# Designing an antibody Fv against a Cohaesibacter divalent cation tolerance protein

The target is a divalent cation tolerance protein from Cohaesibacter, and the binder is an antibody Fv. All structures and binding outcomes here are computed predictions, and none has been measured.

Target sequence: MDNKFDAECLFVYGTCPDAEVGKAIARALLDARLVACVNLLPGMISLFRWDGKVEEAAEVAFIAKTSKSRMPAVKALFEKHHPYEEPALIALPVADGLPGFLSWVISETADPSPDAG

Starting design: VH: DVQLQESGPSLVKPSQTLSLTCSVTGDLKGINYLSWIRKFPGNRLEYMGFVKYSGKTYYNPSLKSRISITRDTSKNQYYLDLNSVTTEDTATYYCANDLGDYWGQGTLVTVSA VL: DIVLTQSPATLSVTPGNSVSLSCRASQSVDGLLHWYQQKSHESPRLLIKYATNLVSGIPSRFSGSGSGTDFTLSINSVETEDFGMYFCQQLYGPPETFGGGTKLEIK

Here is the predicted structure of the unmutated complex.
Amino acid sequence: MDNKFDAECLFVYGTCPDAEVGKAIARALLDARLVACVNLLPGMISLFRWDGKVEEAAEVAFIAKTSKSRMPAVKALFEKHHPYEEPALIALPVADGLPGFLSWVISETADPSPDAG
Amino acid sequence: DVQLQESGPSLVKPSQTLSLTCSVTGDLKGINYLSWIRKFPGNRLEYMGFVKYSGKTYYNPSLKSRISITRDTSKNQYYLDLNSVTTEDTATYYCANDLGDYWGQGTLVTVSA
Amino acid sequence: DIVLTQSPATLSVTPGNSVSLSCRASQSVDGLLHWYQQKSHESPRLLIKYATNLVSGIPSRFSGSGSGTDFTLSINSVETEDFGMYFCQQLYGPPETFGGGTKLEIK
């Protein structure tokens, strides 16, 4: 019924103004072992209301896969390195997936120093 | 690739405003925000706050009523204002990029009557 | 505020020996911890980012380990150029904070 690894995994969606910002944030998150991987999808058109007006911008979709326990640190690092005043970042629970992939996501985001300290 | 340099007065009287400038040169596309940090006598470091390229700021709550960090993107300059200083604000002040791999040389500011 | 406690405050070492410097956080900072070296009259120099990642251009005798609350900077075979102050910095919670430092000095 339930895949044990999907209960721990998150699909994280955010937006970036361009690929250079997206890559910089992705590298910071990967270096910190906070995400297993990041996908940057260019060609996105964002439409949103700001100061009473509907605005339009070309943006880059930011998708990461991580574990639930890492999400507080993911949020902290993403927000700090993001140029926007109110950057979009949301996490979706993983309902199902290939066990090997989900296991890899957990493995790549595991804490390397569990008990020693 | 990036150079940061603090400038401003080295001596400020109590109750005045300490005003510093950080000038940034070189490859600027790696800077999403600029931080101000100070080092007190006795080697204690304090993170003061940052300003993002968008103008959004964060200030250390210990300084929130006294601190202002701004920037001028056309000049690639970042500014620190600290109001109502006391001798306890005597420190070496640094600016640093968001990654923390580039710091200015630091400028010692002494607050003395 | 997240308090970072560095120990020992001073560490005396003969060049060629190896040392470990401790940084302990009052609460988990995940892996969001940097290590800096600062020599007299110089700016801080980033050595290790995100607990374990050696910065480009830093000698490989430096390494970092730990996650959560307990972090270690290791220097294998200390050289005379390594003497100075070492600081940890957490980037997890606002405000960012620094440890009190460890002075590495010649024995």
């Amino acid at each position: 019924m339930d895949n044990k690894f999907d209960a721990e995994c998150l699909f994280v969606y955010g937006t970036c103004p361009d690929a250079e910002v997206g890559k910089a944030i992705a590298r910071a998150l990967l270096d910190a072992r906070l995400v297993a991987c990041v996908n940057l999808l260019p060609g996105m058109i964002s439409l949103f209301r700001w100061d009473g007006k509907v605005e339009e911008a070309a943006e880059v979709a930011f998708i990461a896969k991580t574990s639930k326990s890492r999400m507080p640190a993911v949020k902290a690092l993403f927000e700090k390195h993001h140029p926007y005043e109110e950057p979009a970042l949301i996490a979706l629970p993983v309902a199902d997936g290939l066990p090997g992939f989900l296991s890899w996501v957990i493995s790549e985001t595991a804490d390397p120093s569990p008990d020693a300290g | 690739d990036v150079q940061l340099q603090e400038s401003g007065p080295s001596l400020v009287k109590p109750s005045q405003t300490l005003s510093l400038t950080c000038s940034v040169t070189g490859d600027l596309k790696g800077i999403n925000y600029l931080s101000w940090i100070r080092k007190f006598p006795g080697n204690r470091l304090e993170y003061m706050g940052f300003v993002k390229y968008s103008g959004k700021t964060y200030y250390n709550p210990s300084l929130k009523s006294r601190i202002s960090i701004t920037r001028d993107t056309s000049k690639n300059q970042y500014y620190l204002d600290l109001n109502s200083v006391t001798t306890e604000d005597t420190a070496t002040y640094y600016c640093a990029n968001d990654l923390g791999d580039y710091w200015g040389q630091g400028t010692l500011v002494t607050v003395s009557a | 505020d997240i308090v970072l406690t560095q120990s020992p405050a001073t560490l005396s070492v003969t060049p060629g020996n190896s040392v470990s410097l401790s940084c302990r956080a009052s609460q988990s900072v995940d892996g969001l911890l940097h290590w800096y070296q600062q020599k007299s009259h110089e700016s801080p120099r980033l050595l290790i980012k995100y607990a374990t990642n050696l910065v480009s251009g830093i000698p490989s005798r430096f390494s970092g380990s730990g996650s959560g609350t307990d972090f270690t900077l290791s220097i294998n075979s200390v050289e005379t150029e390594d003497f100075g102050m070492y600081f940890c910095q957490q980037l997890y919670g606002p405000p960012e904070t620094f440890g009190g430092g460890t002075k590495l000095e010649i024995k």

Numbering is sequential along each chain rather than following an antibody scheme. Binder residues are labelled heavy or light.

The starting design sits across the target's helices and neighboring loops. Its heavy chain meets the stretch from target Glu79 to Glu85. Its light chain covers the helical surface around target Ala28, Ala32, Ala73 and Leu77, with salt bridges to target Asp31, Arg70 and Lys80. This design is the first running best.

## Step 1

True or false: would light G93S, in CDR-L3, favor binding relative to the running best?

Prediction: False; binding should be essentially unaffected. Neither glycine nor serine makes a lasting target contact, so the added hydroxyl has no evident partner. Light Gly93 stays.

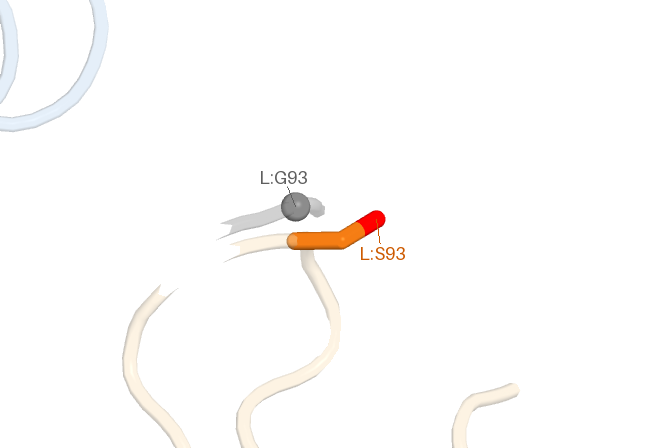
Light G93S has no target residue near enough to draw; close-ups show the old side chain in gray, the new in orange and target residues in blue. Dashes in these pictures mark polar contacts in a single prediction; some don't hold up in repeat predictions, and the text doesn't count them.

## Step 2

Does light Y92D, in CDR-L3, favor or disfavor binding?

Prediction: It does neither in the model. The tyrosine rests against target Pro72 and Ala73, whereas aspartate finds no stable contact. Light Asp30 and Leu32 also lose some packing, while heavy Ser54 gains contact with target Glu85. The contacts do not explain why these losses cost so little. Light Tyr92 stays.

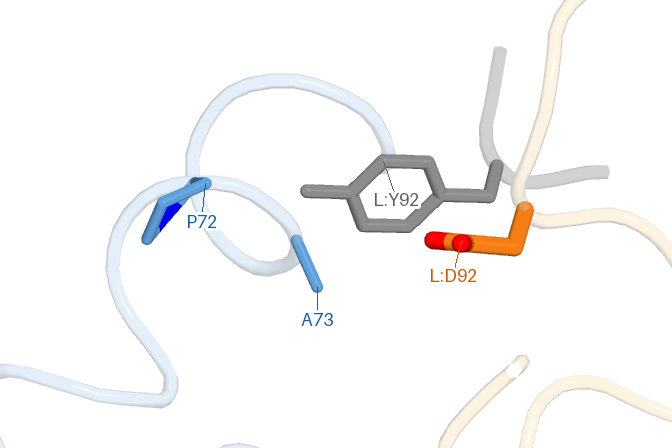
Light Y92D beside target Pro72 and Ala73.

## Step 3

Does the heavy S54E variant, in CDR-H2, outperform the running best at binding?

Prediction: No, they are expected to perform alike. Serine only grazes target Pro83, Tyr84 and Glu85. The longer glutamate lies against Pro83 but forms no salt bridge, and heavy Phe50 loses contact with target Lys80, perhaps offsetting the gain. Heavy Ser54 stays.

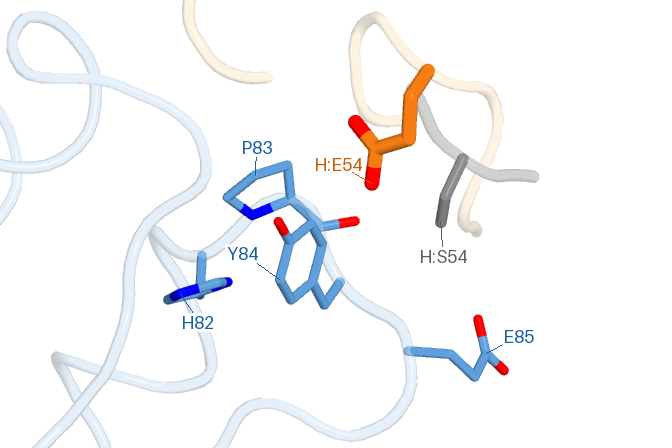
Heavy S54E with target His82, Pro83, Tyr84 and Glu85.

## Step 4

Is heavy K56R, in CDR-H2, affinity-enhancing, affinity-reducing or neutral?

Prediction: Neutral, as computed. Lysine forms a salt bridge with target Glu79, lies against Glu85 and hydrogen-bonds to its backbone. Arginine replaces these with a salt bridge to Glu85, while heavy Phe50 leaves target Lys80. Trading one acidic partner for another apparently gains nothing, and heavy Lys56 stays.

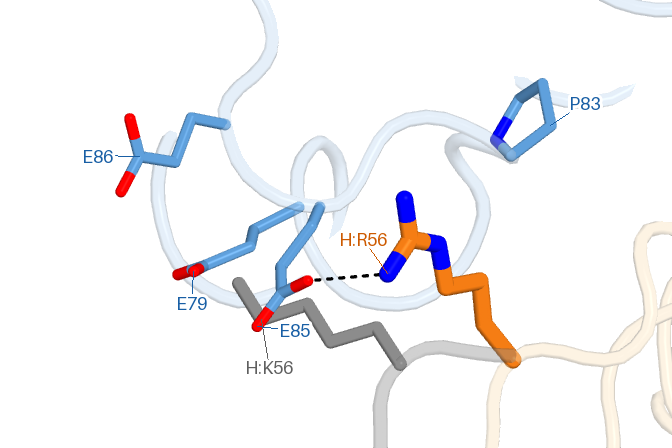
Heavy K56R with target Glu79, Pro83, Glu85 and Glu86.

## Step 5

Which binds the target more strongly, light Y50L in CDR-L2 or the running best?

Prediction: The running best, by a wide modelled margin. The tyrosine spreads over target Ala28, Asp31, Ala32 and Leu77 and hydrogen-bonds to His81. With leucine, no reliable binding arrangement emerges, so its contacts cannot be described. The broad ring, its hydroxyl or both probably anchor the light chain. Light Tyr50 stays.

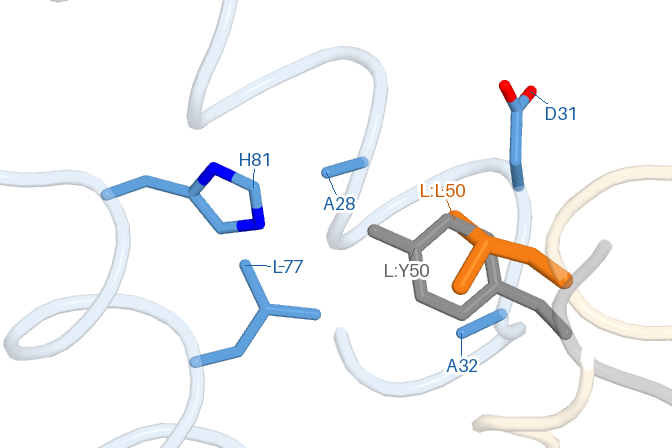
Light Y50L with target Ala28, Asp31, Ala32, Leu77 and His81.

## Step 6

True or false: would heavy K56I, in CDR-H2, favor binding relative to the running best?

Prediction: True; stronger binding is expected. Isoleucine gives up lysine's salt bridge to target Glu79 and backbone hydrogen bond to Glu85, and nestles against Tyr84 and Glu85. Heavy Phe50 loses target Lys80, and light Ser67 loses target Asp111.

Despite the nearby acids, this site seems to prefer a branched nonpolar side chain, which can pack without the cost of stripping water from a charge. Heavy K56I joins the running best.

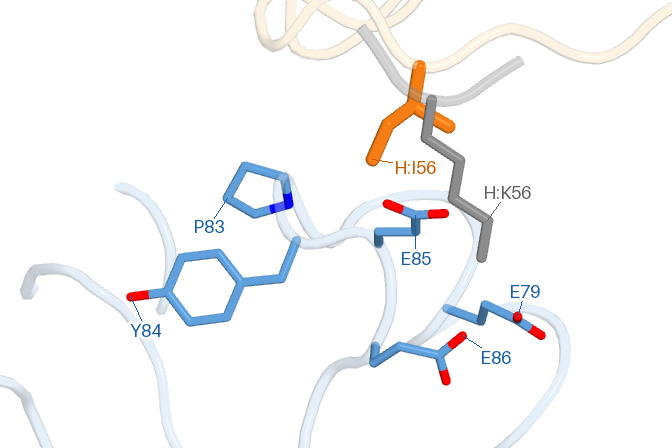
Heavy K56I with target Glu79, Pro83, Tyr84, Glu85 and Glu86.

## Step 7

Does light G31R, in CDR-L1, favor or disfavor binding?

Prediction: It favors binding in the model. Glycine has no persistent contact. Arginine reaches the backbone of target Arg33, Thr109 and Ala110 with hydrogen bonds and forms a salt bridge with Asp111. Light Ser67 also regains its hydrogen bond to target Asp111.

These gains appear to outweigh repulsion from nearby target Arg33 and Arg70. Light G31R is carried forward.

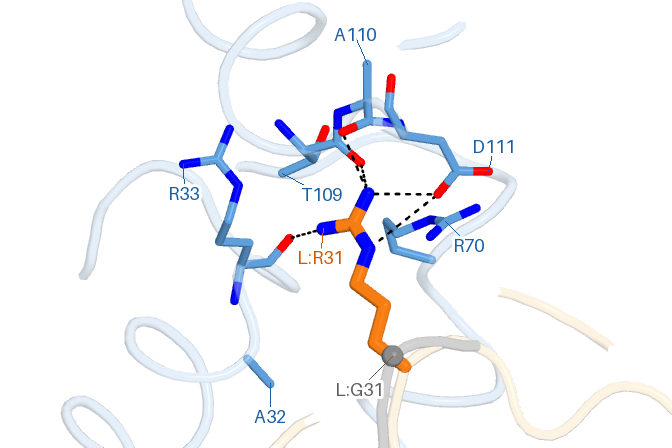
Light G31R with target Arg33, Arg70, Thr109, Ala110 and Asp111.

## Step 8

Does the light Y92N variant, in CDR-L3, outperform the running best at binding?

Prediction: No, it is expected to underperform. Asparagine merely brushes target Ala73 and Ala76, where tyrosine covers Pro72 and Ala73. Lost packing alone is an incomplete explanation, because aspartate also loses it in step 2 without penalty. The running best has since changed, which may matter. Light Tyr92 stays.

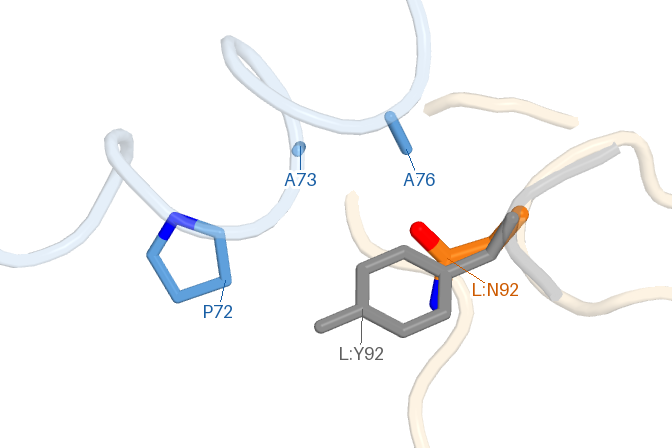
Light Y92N with target Pro72, Ala73 and Ala76.

## Step 9

Is heavy N32L in CDR-H1, combined with light E96D in CDR-L3, affinity-enhancing, affinity-reducing or neutral?

Prediction: Affinity-enhancing, as computed. In the running best, heavy Asn32 only skims target Ala24 and His81; leucine settles against both and Val21. Light Asp96 preserves glutamate's salt bridge with target Lys80 using a shorter side chain. Heavy Tyr33 gains packing with target His81, and heavy Phe50 returns to target Lys80.

Leucine plausibly suits this largely nonpolar patch, but neither substitution is tested alone, so the credit belongs to the pair. Both are carried forward.

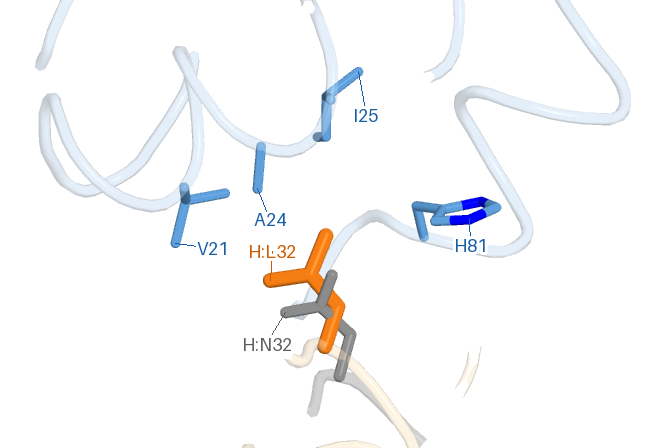
Heavy N32L with target Val21, Ala24, Ile25 and His81.

## Step 10

Which binds the target more strongly, heavy K52S in CDR-H2 or the running best?

Prediction: The running best is expected to bind far more strongly. Lysine hydrogen-bonds to the backbone of target Glu79, Lys80 and His82 and lies along His82 and Pro83. Serine keeps none of this, and heavy Phe50, Ser54 and Ile56 also lose packing.

Helix ends expose backbone carbonyls that suit a positive group. Lysine probably caps this one and steadies its own loop, a task beyond serine's reach. Heavy Lys52 stays.

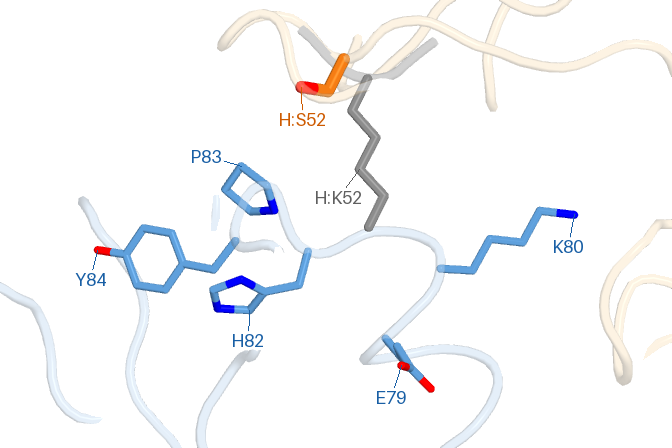
Heavy K52S with target Glu79, Lys80, His82, Pro83 and Tyr84.

## Step 11

True or false: would heavy K29S in CDR-H1, together with heavy Y53T in CDR-H2, favor binding relative to the running best?

Prediction: False; binding should be about the same. The lysine touches target Glu20 and the tyrosine rests on Val21 and Pro83, while neither smaller replacement holds a contact. These interactions seem to contribute little. Neither substitution is kept.

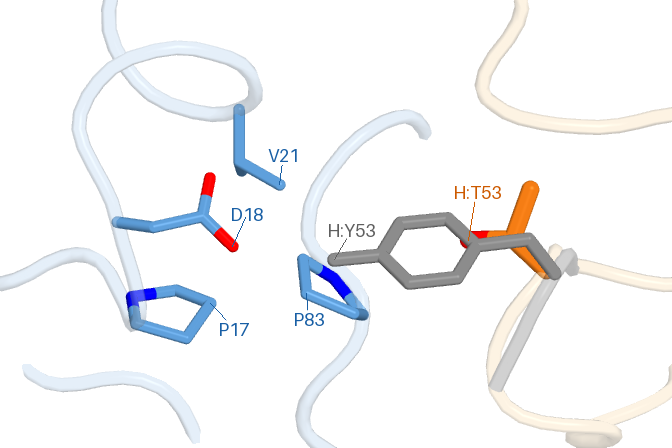
Heavy Y53T with target Pro17, Asp18, Val21 and Pro83.

## Step 12

Does heavy Y33N in CDR-H1, combined with heavy S54N in CDR-H2, favor or disfavor binding?

Prediction: The pair disfavors binding in the model. Heavy Asn33 trades tyrosine's packing against target Lys80 and His81 for a hydrogen bond to the Lys80 backbone. Heavy Asn54 keeps serine's backbone hydrogen bond to target Pro83 but loses the packing there.

Heavy Phe50 and Lys52 lose contact with target Lys80, although light Leu91 now touches it and heavy Asp98 hydrogen-bonds to target His81. The new contacts apparently cannot replace the old, but neither substitution can be blamed individually. Both are dropped.

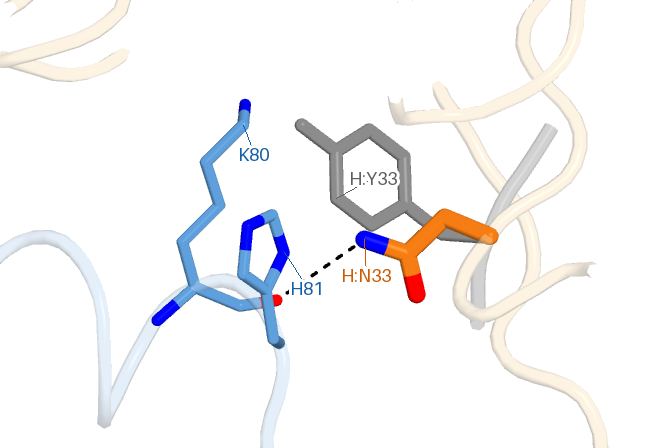
Heavy Y33N with target Lys80 and His81.

## Step 13

Does the light Y92F variant, in CDR-L3, outperform the running best at binding?

Prediction: No, they are expected to perform alike. Phenylalanine keeps the ring against target Pro72 and Ala73 and adds Ala76, while light Leu32 picks up target Ala73. The hydroxyl appears dispensable on this nonpolar surface, and the extra contacts bring no clear gain. Light Tyr92 stays.

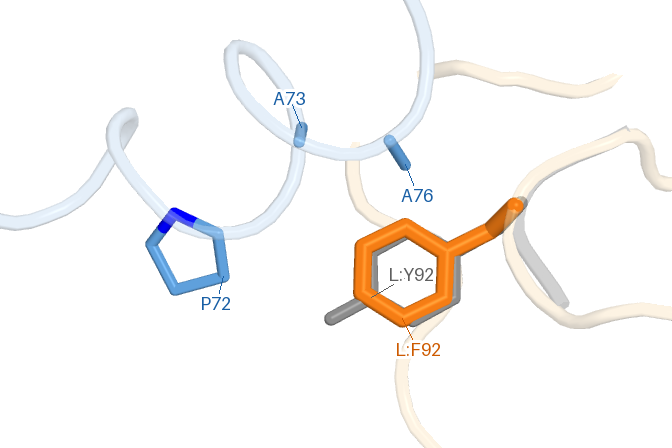
Light Y92F with target Pro72, Ala73 and Ala76.

## Step 14

Is light P94K, in CDR-L3, affinity-enhancing, affinity-reducing or neutral?

Prediction: Neutral, as computed. Proline has no regular target contact, and lysine only just reaches target Glu79. The opposite charges form no salt bridge, which may be why nothing is gained. Light Pro94 stays.

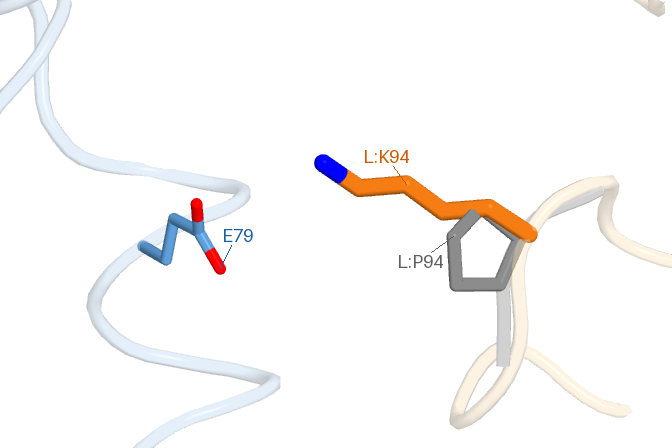
Light P94K near target Glu79.

## Step 15

Which binds the target more strongly, the running best or a variant with heavy L32H in CDR-H1 and light R31D in CDR-L1?

Prediction: The running best, by a large computed margin. Heavy His32 retains leucine's contact with target Ala24 but loses Val21 and His81. Light Asp31 forms salt bridges with target Arg33 and Arg70, giving up arginine's backbone hydrogen bonds and its bridge to target Asp111. Light Asn53 gains a hydrogen bond to target Arg33, while heavy Tyr33 loses target His81 and heavy Lys52 loses target Lys80.

Matching the nearby positive charges does not rescue this variant, though either substitution or both could cause the decline. Neither is kept.

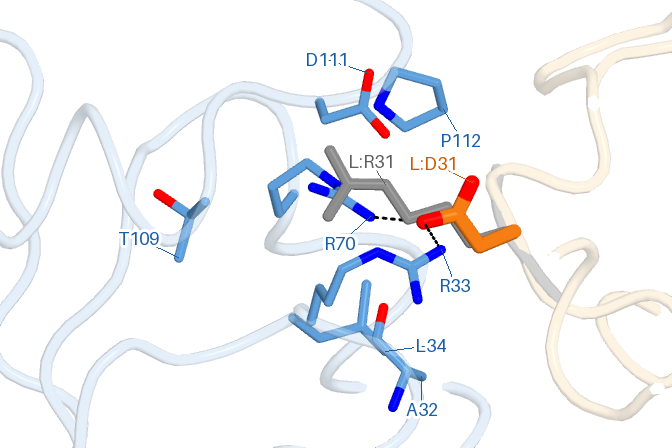
Light R31D with target Arg33, Arg70, Thr109 and Asp111.

## Step 16

True or false: would heavy K29S alone, in CDR-H1, favor binding relative to the running best?

Prediction: False; binding should hardly change. Serine again loses lysine's contact with target Glu20. That contact is packing rather than a salt bridge and, as step 11 suggests, seems expendable. Heavy Lys29 stays.

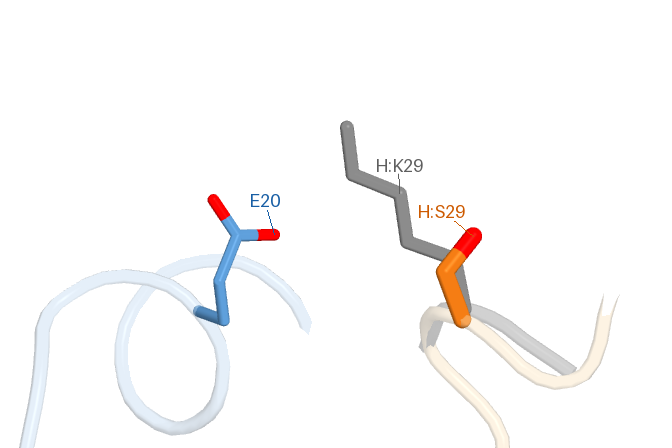
Heavy K29S near target Glu20.

## Step 17

Does heavy Y53N, in CDR-H2, favor or disfavor binding?

Prediction: It does neither in the model. Like threonine in step 11, asparagine abandons the ring's contacts with target Val21 and Pro83. An aromatic side chain can evidently touch the target without being needed. Heavy Tyr53 stays.

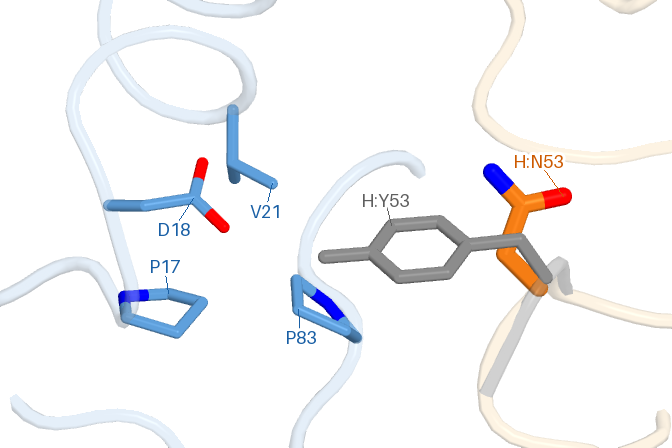
Heavy Y53N with target Pro17, Asp18, Val21 and Pro83.

## Step 18

Does the heavy I56V variant, in CDR-H2, outperform the running best at binding?

Prediction: No, they are expected to perform alike. Valine, one carbon smaller, still lies against target Glu85 but loses Tyr84. Branched nonpolar character therefore seems to matter more than reaching Tyr84. Heavy Ile56 stays.

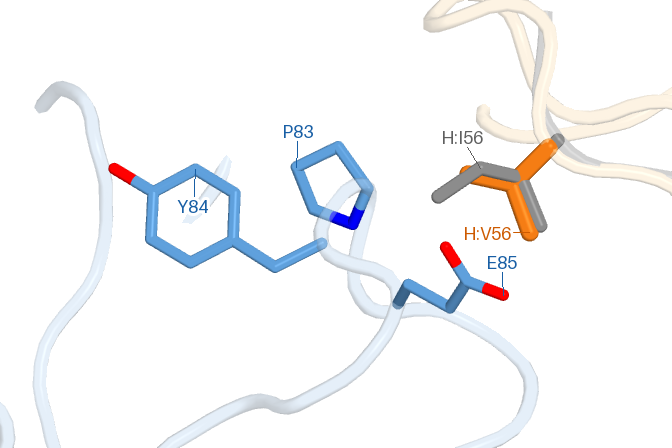
Heavy I56V with target Pro83, Tyr84 and Glu85.

## The overall best design

The best design carries heavy N32L, heavy K56I, light G31R and light E96D. It is predicted to bind far better than the starting design, and its interface is modelled with confidence.

Final design: VH: DVQLQESGPSLVKPSQTLSLTCSVTGDLKGILYLSWIRKFPGNRLEYMGFVKYSGITYYNPSLKSRISITRDTSKNQYYLDLNSVTTEDTATYYCANDLGDYWGQGTLVTVSA VL: DIVLTQSPATLSVTPGNSVSLSCRASQSVDRLLHWYQQKSHESPRLLIKYATNLVSGIPSRFSGSGSGTDFTLSINSVETEDFGMYFCQQLYGPPDTFGGGTKLEIK

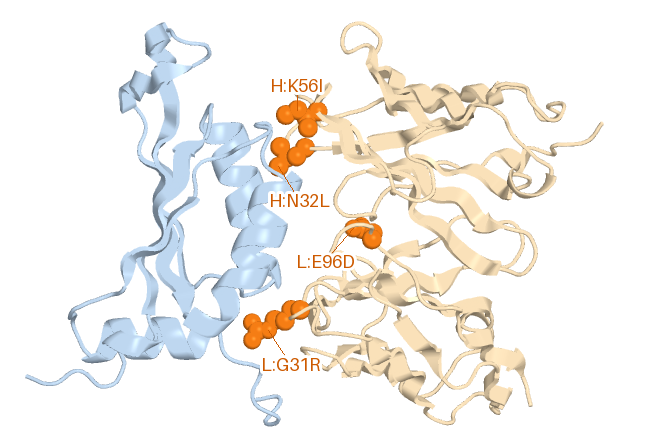
The whole final complex, with the target in pale blue, the binder in pale orange and side chains that differ from the start as orange spheres.

## What this target wants from a binder

The predictions favor two main anchors: light Tyr50, with its ring over target Asp31, Ala32 and Leu77, and heavy Lys52, long and positive enough to engage the backbone around target Glu79 to His82. Shrinking either, to leucine and serine respectively, is heavily penalized.

They also favor isoleucine or valine at heavy 56, beside target Glu85, and arginine at light 31, reaching target Thr109 to Asp111. With evidence only from paired substitutions, they support heavy Leu32 on the target Val21 and Ala24 patch, light Asp96 opposite target Lys80, and heavy Tyr33 against target Lys80 and His81. Either tyrosine or phenylalanine suits light 92, where small polar residues give mixed results. Heavy 29 and 53 and light 93 and 94 tolerate the replacements tried.

The predictions argue against trading close packing for small polar groups around target Lys80 and His81, and against choosing residues by neighboring charge alone. They favor side chains that fit the surface and reach its exposed backbone.